# Mutating a minibinder against segregation and condensation protein B

The starting design was a helical minibinder of 67 residues, modelled against bacterial segregation and condensation protein B with its first and third helices forming most of the interface.

Target sequence: MSASQHSLKSILEAMLLVADSPIGLKKFTQLLPEYDRSAIITTLKILQREYNDGKRGFELKEVAGGFRLQSRRDLRTWLLRLKRSSPARLSRAALETLAVVAYRQPATRADIETIRGVDASGTLNFLLNRKIIRIVGRKAVPGRPLLYGTTRQFLEIFELKDLSDLPSLAEMSELEHQTNGLPQIPLFR

Starting design: MSPNSPEGIVLRVMIAYARSPALMRVLPLRKKKFFYRARLLLPGTDEEENEELEEEIEEEEEEEEEQ

The two are predicted to dock like this:
Amino acid sequence: MSASQHSLKSILEAMLLVADSPIGLKKFTQLLPEYDRSAIITTLKILQREYNDGKRGFELKEVAGGFRLQSRRDLRTWLLRLKRSSPARLSRAALETLAVVAYRQPATRADIETIRGVDASGTLNFLLNRKIIRIVGRKAVPGRPLLYGTTRQFLEIFELKDLSDLPSLAEMSELEHQTNGLPQIPLFR
Amino acid sequence: MSPNSPEGIVLRVMIAYARSPALMRVLPLRKKKFFYRARLLLPGTDEEENEELEEEIEEEEEEEEEQ
């Protein structure tokens, strides 16, 4: 007798618990050749439904092309007590650089600086160190400047299945149009 | 490059929606979640508003799943 004494449900839960990143369906089928793909999918959906009833401290999310366990968001108040420190945040400048990389990738530093109108070296280094972006190659032009793109961690942060889940440029244009010229904060006129 | 470039529009929209719960609340759930994740990356947002937004998003997610 062998792994057939253990339920698929328990096996998937254990794998999800110890994983350090989302596990894709292809990876599950490679790890579990004794189970049909449809059985794996059905069991993952059963798990997701059970967690969504709100009785447990965690949920199963599809993100970055895979599935992962994460704590329920409505428990955040208590979880913050455990951590004691604020999560690292991006400056506005770093978020702007990230947005340019996300929508123009693969992009050089010069591409990013042209769009932002300011030096991007500091924000690029910050995002690289946080592993939110990566170097994806060099552009085949004189100087061979580095090309930047987003990482799987970027998808995890934004809870996206893949890059096609980003709001499109057309959707962004429509949102700007609908806001009637976006209300501006600044304290000045 | 002009401020009306596609990327310039993205920058303006991302910051405006991420900083304004009122603008975010009128969005369909998928876009609301995206801008809420962007909001969590920005400094200087109100924690109480973030808790309210997260709760509203969770309620909306539950309603869609119950269809």
């Amino acid at each position: 007798m062998s792994a057939s004494q253990h339920s698929l449900k328990s096996i998937l839960e254990a794998m999800l618990l110890v994983a350090d990143s989302p596990i894709g369906l292809k990876k599950f089928t490679q790890l579990l050749p004794e189970y049909d793909r449809s059985a794996i999918i059905t069991t993952l959906k059963i798990l997701q439904r059970e967690y969504n009833d709100g009785k447990r401290g965690f949920e199963l999310k599809e993100v970055a092309g895979g599935f992962r366990l994460q704590s329920r968001r409505d428990l955040r108040t208590w979880l913050l007590r455990l951590k004691r420190s604020s999560p690292a945040r991006l400056s506005r400048a770093a978020l702007e650089t990230l947005a340019v990389v996300a929508y123009r990738q693969p992009a050089t530093r010069a591409d990013i600086e042209t769009i932002r109108g300011v030096d991007a070296s500091g924000t690029l280094n910050f995002l690289l160190n946080r592993k939110i972006i990566r170097i994806v190659g060099r552009k085949a032009v004189p100087g061979r400047p580095l090309l930047y793109g987003t990482t799987r961690q970027f998808l995890e942060i934004f809870e996206l299945k893949d890059l096609s889940d980003l709001p499109s440029l057309a959707e962004m244009s429509e949102l700007e149009h609908q806001t009637n010229g976006l209300p501006q904060i600044p304290l000045f006129r | 490059m002009s401020p009306n470039s596609p990327e310039g529009i993205v920058l303006r929209v991302m910051i405006a929606y991420a900083r304004s719960p009122a603008l975010m609340r009128v969005l369909p759930l998928r876009k609301k979640k995206f801008f809420y994740r962007a909001r969590l990356l920005l400094p200087g947002t109100d924690e109480e508003e973030n808790e309210e937004l997260e709760e509203e998003i969770e309620e909306e997610e539950e309603e869609e799943e119950e269809q």

On binder helix 1, Val10, Val13 and Tyr17 lay along a target surface that included Tyr103, Met172 and Leu175. On helix 3, Phe34 sat against target Phe158, Leu166, Pro167 and Met172, while Leu41 met Leu90, Ile157 and Phe158. Glutamates on binder helix 4 paired with basic target residues.

All structures and changes in binding described here came from computation, not experiment. Each variant was made from the best design so far, the incumbent, and compared with it.

## A16K and T45V

Together, A16K and T45V gave stronger predicted binding. On helix 1, Ala16 had made no lasting contact, whereas the longer lysine reached target Thr179. In the loop before helix 4, valine gave up the hydrogen bond from Thr45 to target Arg89. The added reach may have outweighed that loss, but neither mutation was tested alone. Both were carried forward.

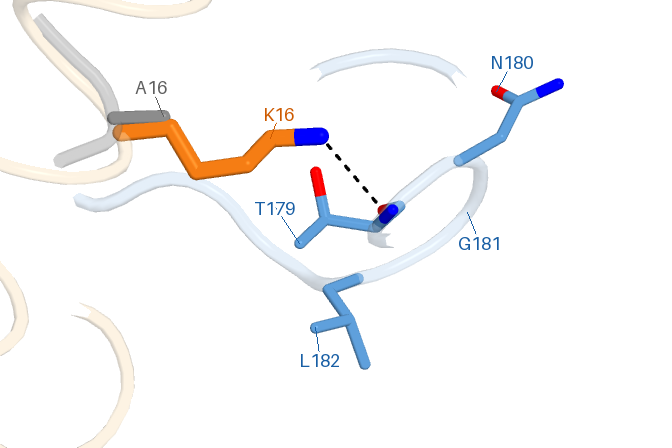
A16K is shown near target Thr179 and Asn180, with the old side chain gray, the new one orange and target residues blue. Only one of the repeated predictions is pictured each time, with dashes for its possible hydrogen bonds; the discussion ignores those that don't recur across predictions.

## Y17F

Y17F left predicted affinity about the same. Either ring at this helix 1 position rested on target Leu175 and Thr179, suggesting that the tyrosine hydroxyl added little. The incumbent kept Tyr17.

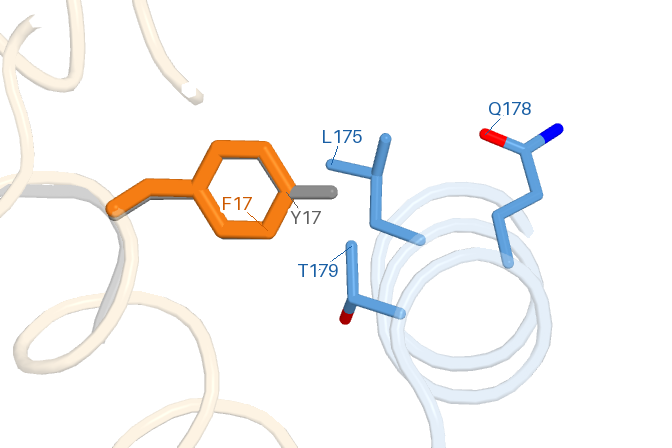
Y17F is shown beside target Leu175, Gln178 and Thr179.

## N50V

The N50V variant ranked lower and was dropped. Neither residue at this helix 4 position consistently touched the target, so direct contacts did not explain the result. Elsewhere on that helix, Glu47 lost its salt bridge to target Arg89 and Glu58 its contact with target Arg73, perhaps reflecting a shift of the helix.

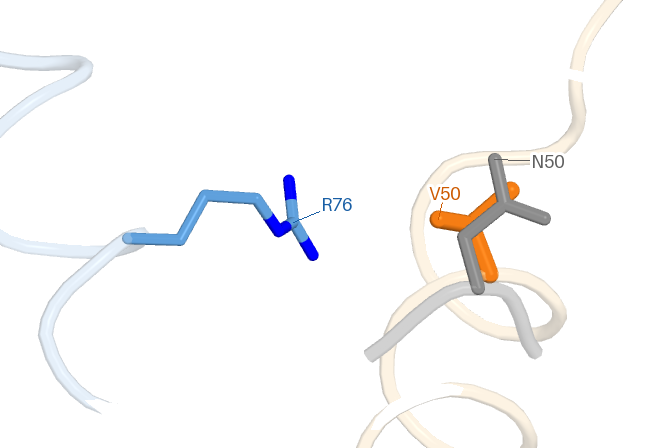
N50V is shown with target Arg76.

## F34S and L41G

Combining F34S with L41G made predicted binding far weaker. Both original helix 3 side chains had covered hydrophobic target residues around Phe158, which serine and glycine are poorly equipped to do. The variant could not be placed reliably on the target, leaving its contacts unknown, and the two effects could not be separated. It was discarded.

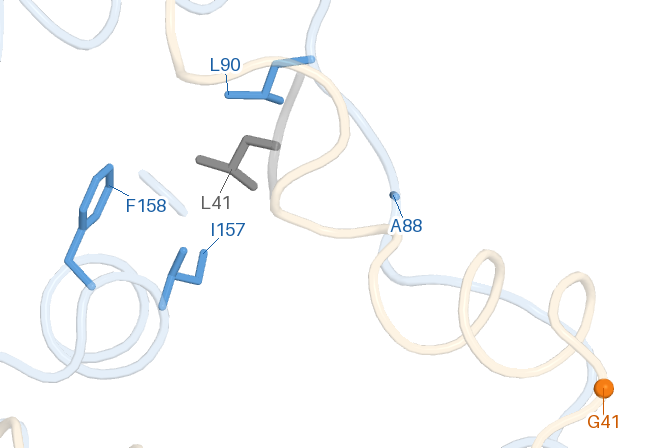
L41G is laid onto the earlier design's pose, near target Leu90, Ile157 and Phe158.

## Y17F and R19S

Pairing Y17F with R19S produced no appreciable change in rank. Phe17 again preserved the contacts with target Leu175 and Thr179, while position 19, also on helix 1, had no regular partner as arginine or serine. Neither mutation was retained.

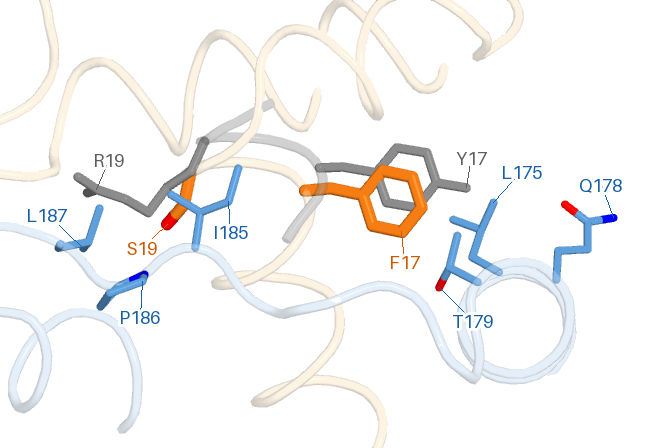
Y17F and R19S are shown with target Leu175, Thr179, Ile185 and Leu187.

## R37I

R37I was predicted to bind about as well as the incumbent. On helix 3, Arg37 had formed a salt bridge with target Glu159 and a hydrogen bond to the Ile157 backbone. Isoleucine made neither, but lay against Ile157, Phe158 and Glu159, so nonpolar packing may have compensated. Arg37 stayed.

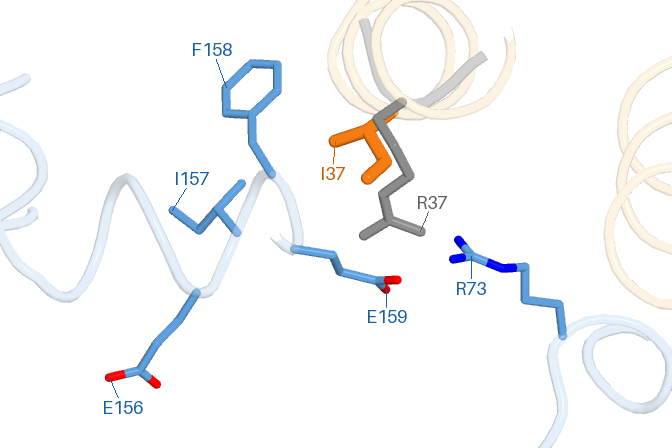
R37I is shown beside target Ile157, Phe158 and Glu159.

## P6I and E47R

Predicted affinity was lower with P6I and E47R. Position 6 on helix 1 touched target Leu169 before and after. On helix 4, however, the salt bridge from Glu47 to target Arg89 disappeared, and arginine found no replacement partner. Charge reversal near a basic residue was a plausible cause, though P6I could have contributed. The pair was rejected.

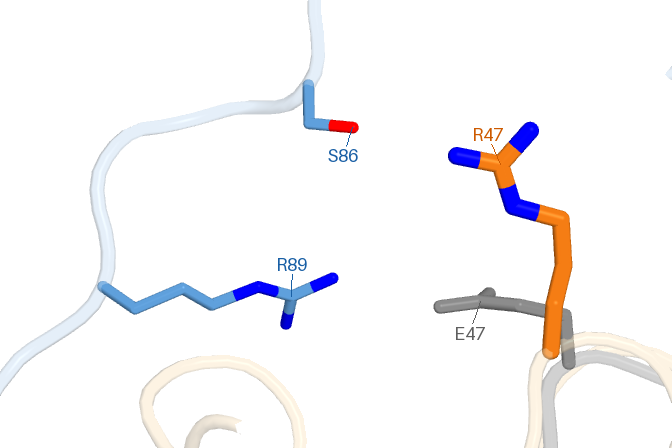
E47R is shown near target Ser86 and Arg89.

## V10A

V10A ranked higher. Alanine kept valine's contacts with target Tyr103 and Met172. Binder Glu7 moved from target Val100 to Tyr103, losing a salt bridge with Arg104, and binder Ala38 gained contact with target Phe158. The smaller, helix-favoring residue may have let helix 1 settle more comfortably. This variant became the incumbent.

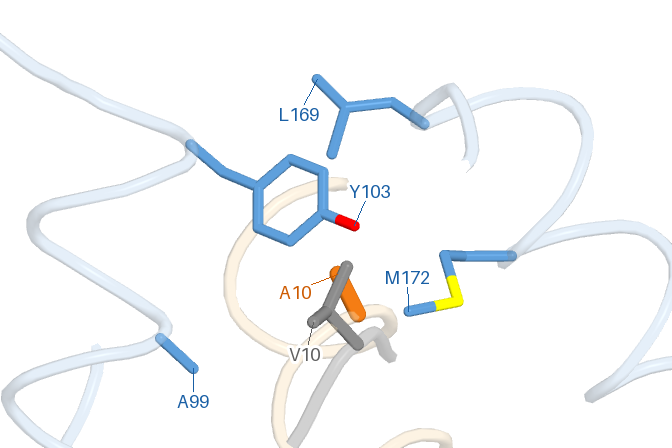
V10A is shown among target Ala99, Tyr103, Leu169 and Met172.

## E7H and L41F

The variant carrying E7H and L41F was predicted to bind far worse. On helix 1, histidine kept glutamate's contacts with target Tyr103, Arg104 and Ile115, adding Leu169 and a hydrogen bond to the Tyr103 backbone. Binder Phe41 retained Leu90 and Ile157, but neither it nor binder Ala38 now touched target Phe158. Removing a negative charge beside Arg104, or introducing a bulky ring, might have been responsible. The incumbent stood.

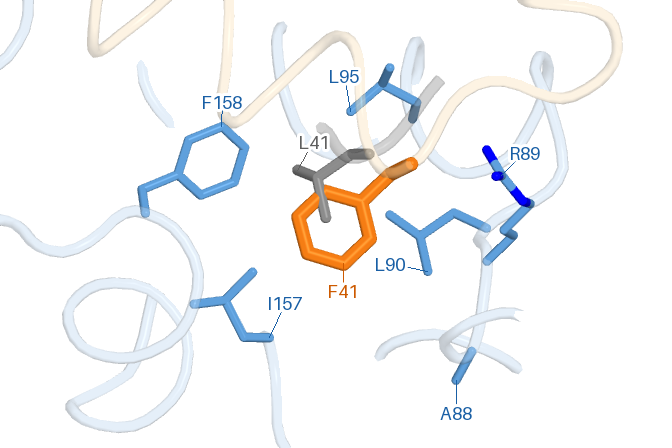
L41F is shown with target Leu90, Leu95, Ile157 and Phe158.

## G8I and L42P

G8I with L42P was expected to hurt binding severely. Gly8 on helix 1 had grazed target Ile115, and Leu42, just after helix 3, had rested on target Leu95. No dependable binding arrangement emerged for the variant. Crowding by isoleucine and backbone restriction by proline were both possible explanations, and neither mutation was kept.

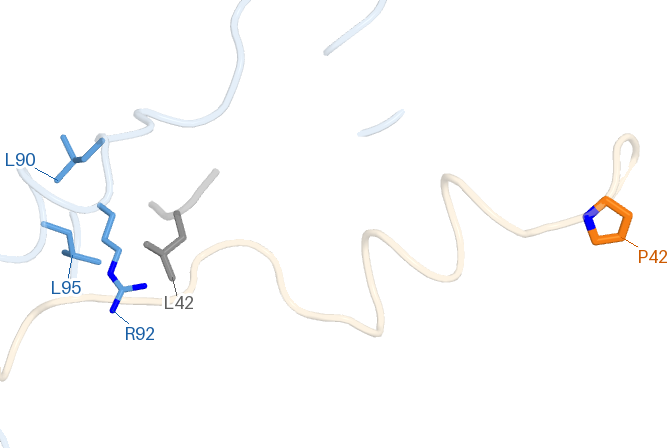
L42P is overlaid on the earlier design's pose, near target Leu90, Arg92 and Leu95.

## E7D and E61D

With E7D and E61D, predicted affinity was far lower. Binder Asp7 formed a salt bridge with target Arg104 and still met Ile115, but no longer reached Tyr103. On helix 4, position 61 lost only a glancing contact with target Lys61. Since both mutations preserved charge, shorter reach or aspartate's poorer helix propensity may have mattered. The variant was set aside.

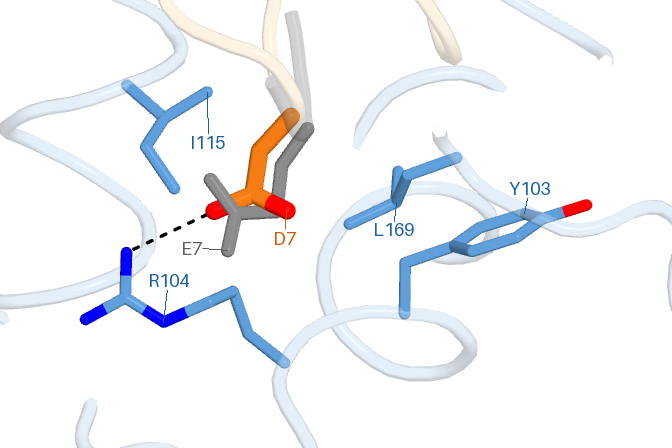
E7D is shown with target Tyr103, Arg104 and Ile115.

## S2G and L11A

S2G and L11A together were predicted to improve binding. Position 2, in the opening loop, only brushed target Thr114 and Ile115 in either form. On helix 1, Leu11 had pressed against target Glu96, whereas alanine lightly touched Glu96, Ala99 and Val100. Binder Glu7 also gained contact with target Leu169. Removing hydrophobic bulk beside an acidic residue may have eased the fit, although the credit could not be divided. Both mutations entered the incumbent.

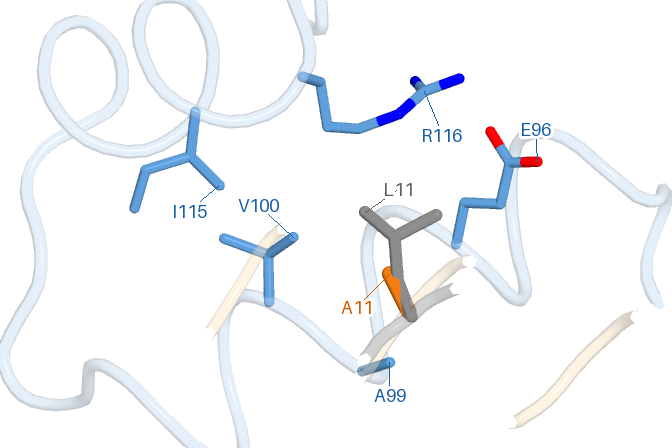
L11A is shown near target Glu96, Ala99 and Val100.

## S20H and E49T

The combination of S20H and E49T ranked roughly level with the incumbent. Neither loop position 20 nor helix 4 position 49 engaged the target consistently, before or after. The mutations were not adopted.

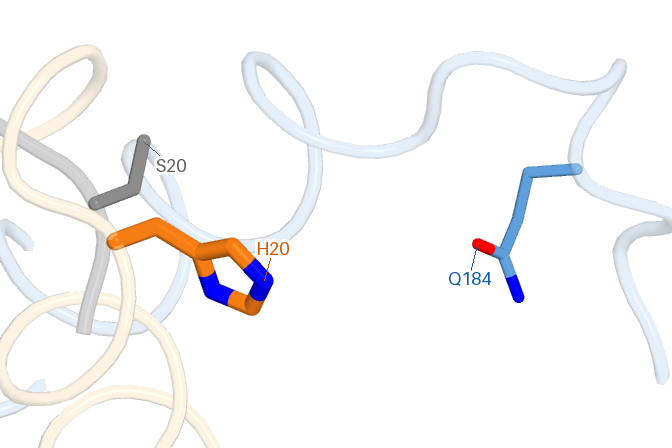
S20H is shown with target Gln184.

## V13I

Predicted binding was essentially unchanged by V13I. Like valine, isoleucine on helix 1 met target Met172, Leu175 and Glu176, so the site apparently accepted an extra carbon without benefit. Val13 remained.

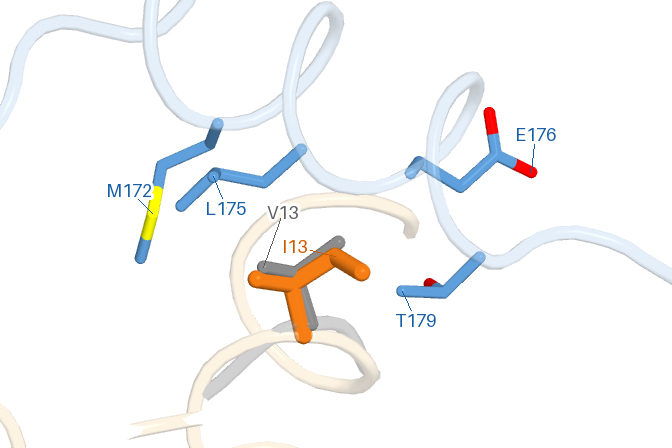
V13I is shown against target Met172, Leu175 and Glu176.

## L40D and L41Y

L40D with L41Y weakened predicted binding. On helix 3, Asp40 kept a backbone hydrogen bond to target Arg89 and added salt bridges with Arg73 and Arg76. Binder Tyr41 still met Leu90 and Ile157 but lost Phe158, and binder Arg37 lost its hydrogen bond to target Ile157. A poorly fitting ring may have outweighed the new charge pairs, though aspartate could also have strained the helix. Neither mutation was carried forward.

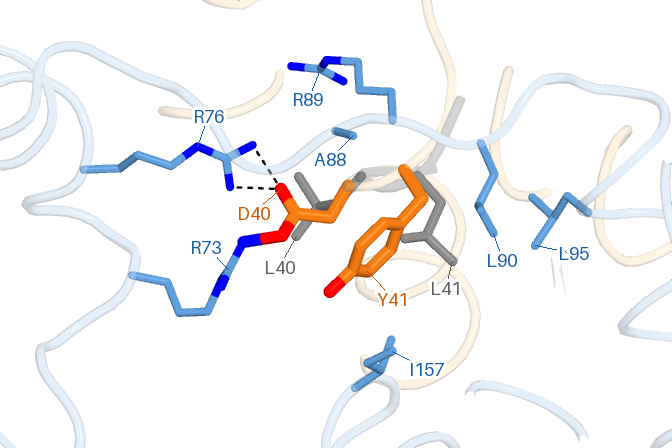
L40D and L41Y are shown with target Arg73, Arg76, Leu90 and Ile157.

## L41V

L41V alone made little difference to predicted affinity. Valine preserved the backbone hydrogen bond and packing with target Leu90, while exchanging Ile157 and Phe158 for Leu95. Losing Phe158 contact at this position was therefore tolerable, and seemed insufficient to explain the two aromatic variants. Their bulk or their accompanying mutations were likelier causes. The incumbent kept Leu41.

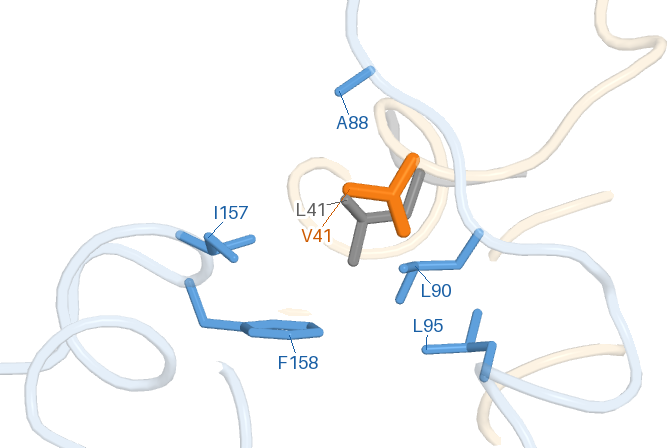
L41V is shown among target Leu90, Leu95, Ile157 and Phe158.

## The final design: S2G, V10A, L11A, A16K and T45V

The best design overall was the incumbent established by S2G and L11A. It ranked far higher than the starting design, and its interface was predicted with confidence.

Final design: MGPNSPEGIAARVMIKYARSPALMRVLPLRKKKFFYRARLLLPGVDEEENEELEEEIEEEEEEEEEQ

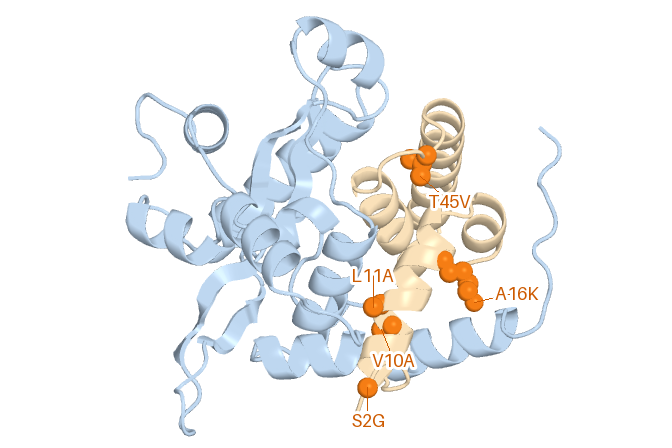
The final complex is shown with the target pale blue, the binder pale orange and side chains that differ from the start as orange spheres.

## What this target wants from a binder

The predictions favored a helix 1 with small side chains facing the target around Ala99 and Tyr103: alanine at binder position 10 and, less certainly, at 11. Further along, valine or isoleucine at 13 and tyrosine or phenylalanine at 17 suited the surface around target Leu175. Lysine at 16 reached target Thr179, though it was favored only alongside T45V. Glutamate was the best supported choice at binder position 7, with the caveat that both replacements came with a second mutation.

On helix 3, the favored models kept Phe34 against target Phe158, Leu166 and Pro167, and an aliphatic residue at 41 with its backbone bonded to target Leu90, followed by Leu42 against target Leu95. Binder position 37 accepted arginine or isoleucine.

The predictions disfavored valine at binder position 50 and stripping positions 34 and 41 together. Paired mutations also cautioned against aromatic rings at 41, isoleucine at 8 with proline at 42, and a positive charge at 47 near target Arg89. Added hydrogen bonds and salt bridges did not ensure higher predicted affinity, and the fit of each side chain appeared to be the better guide.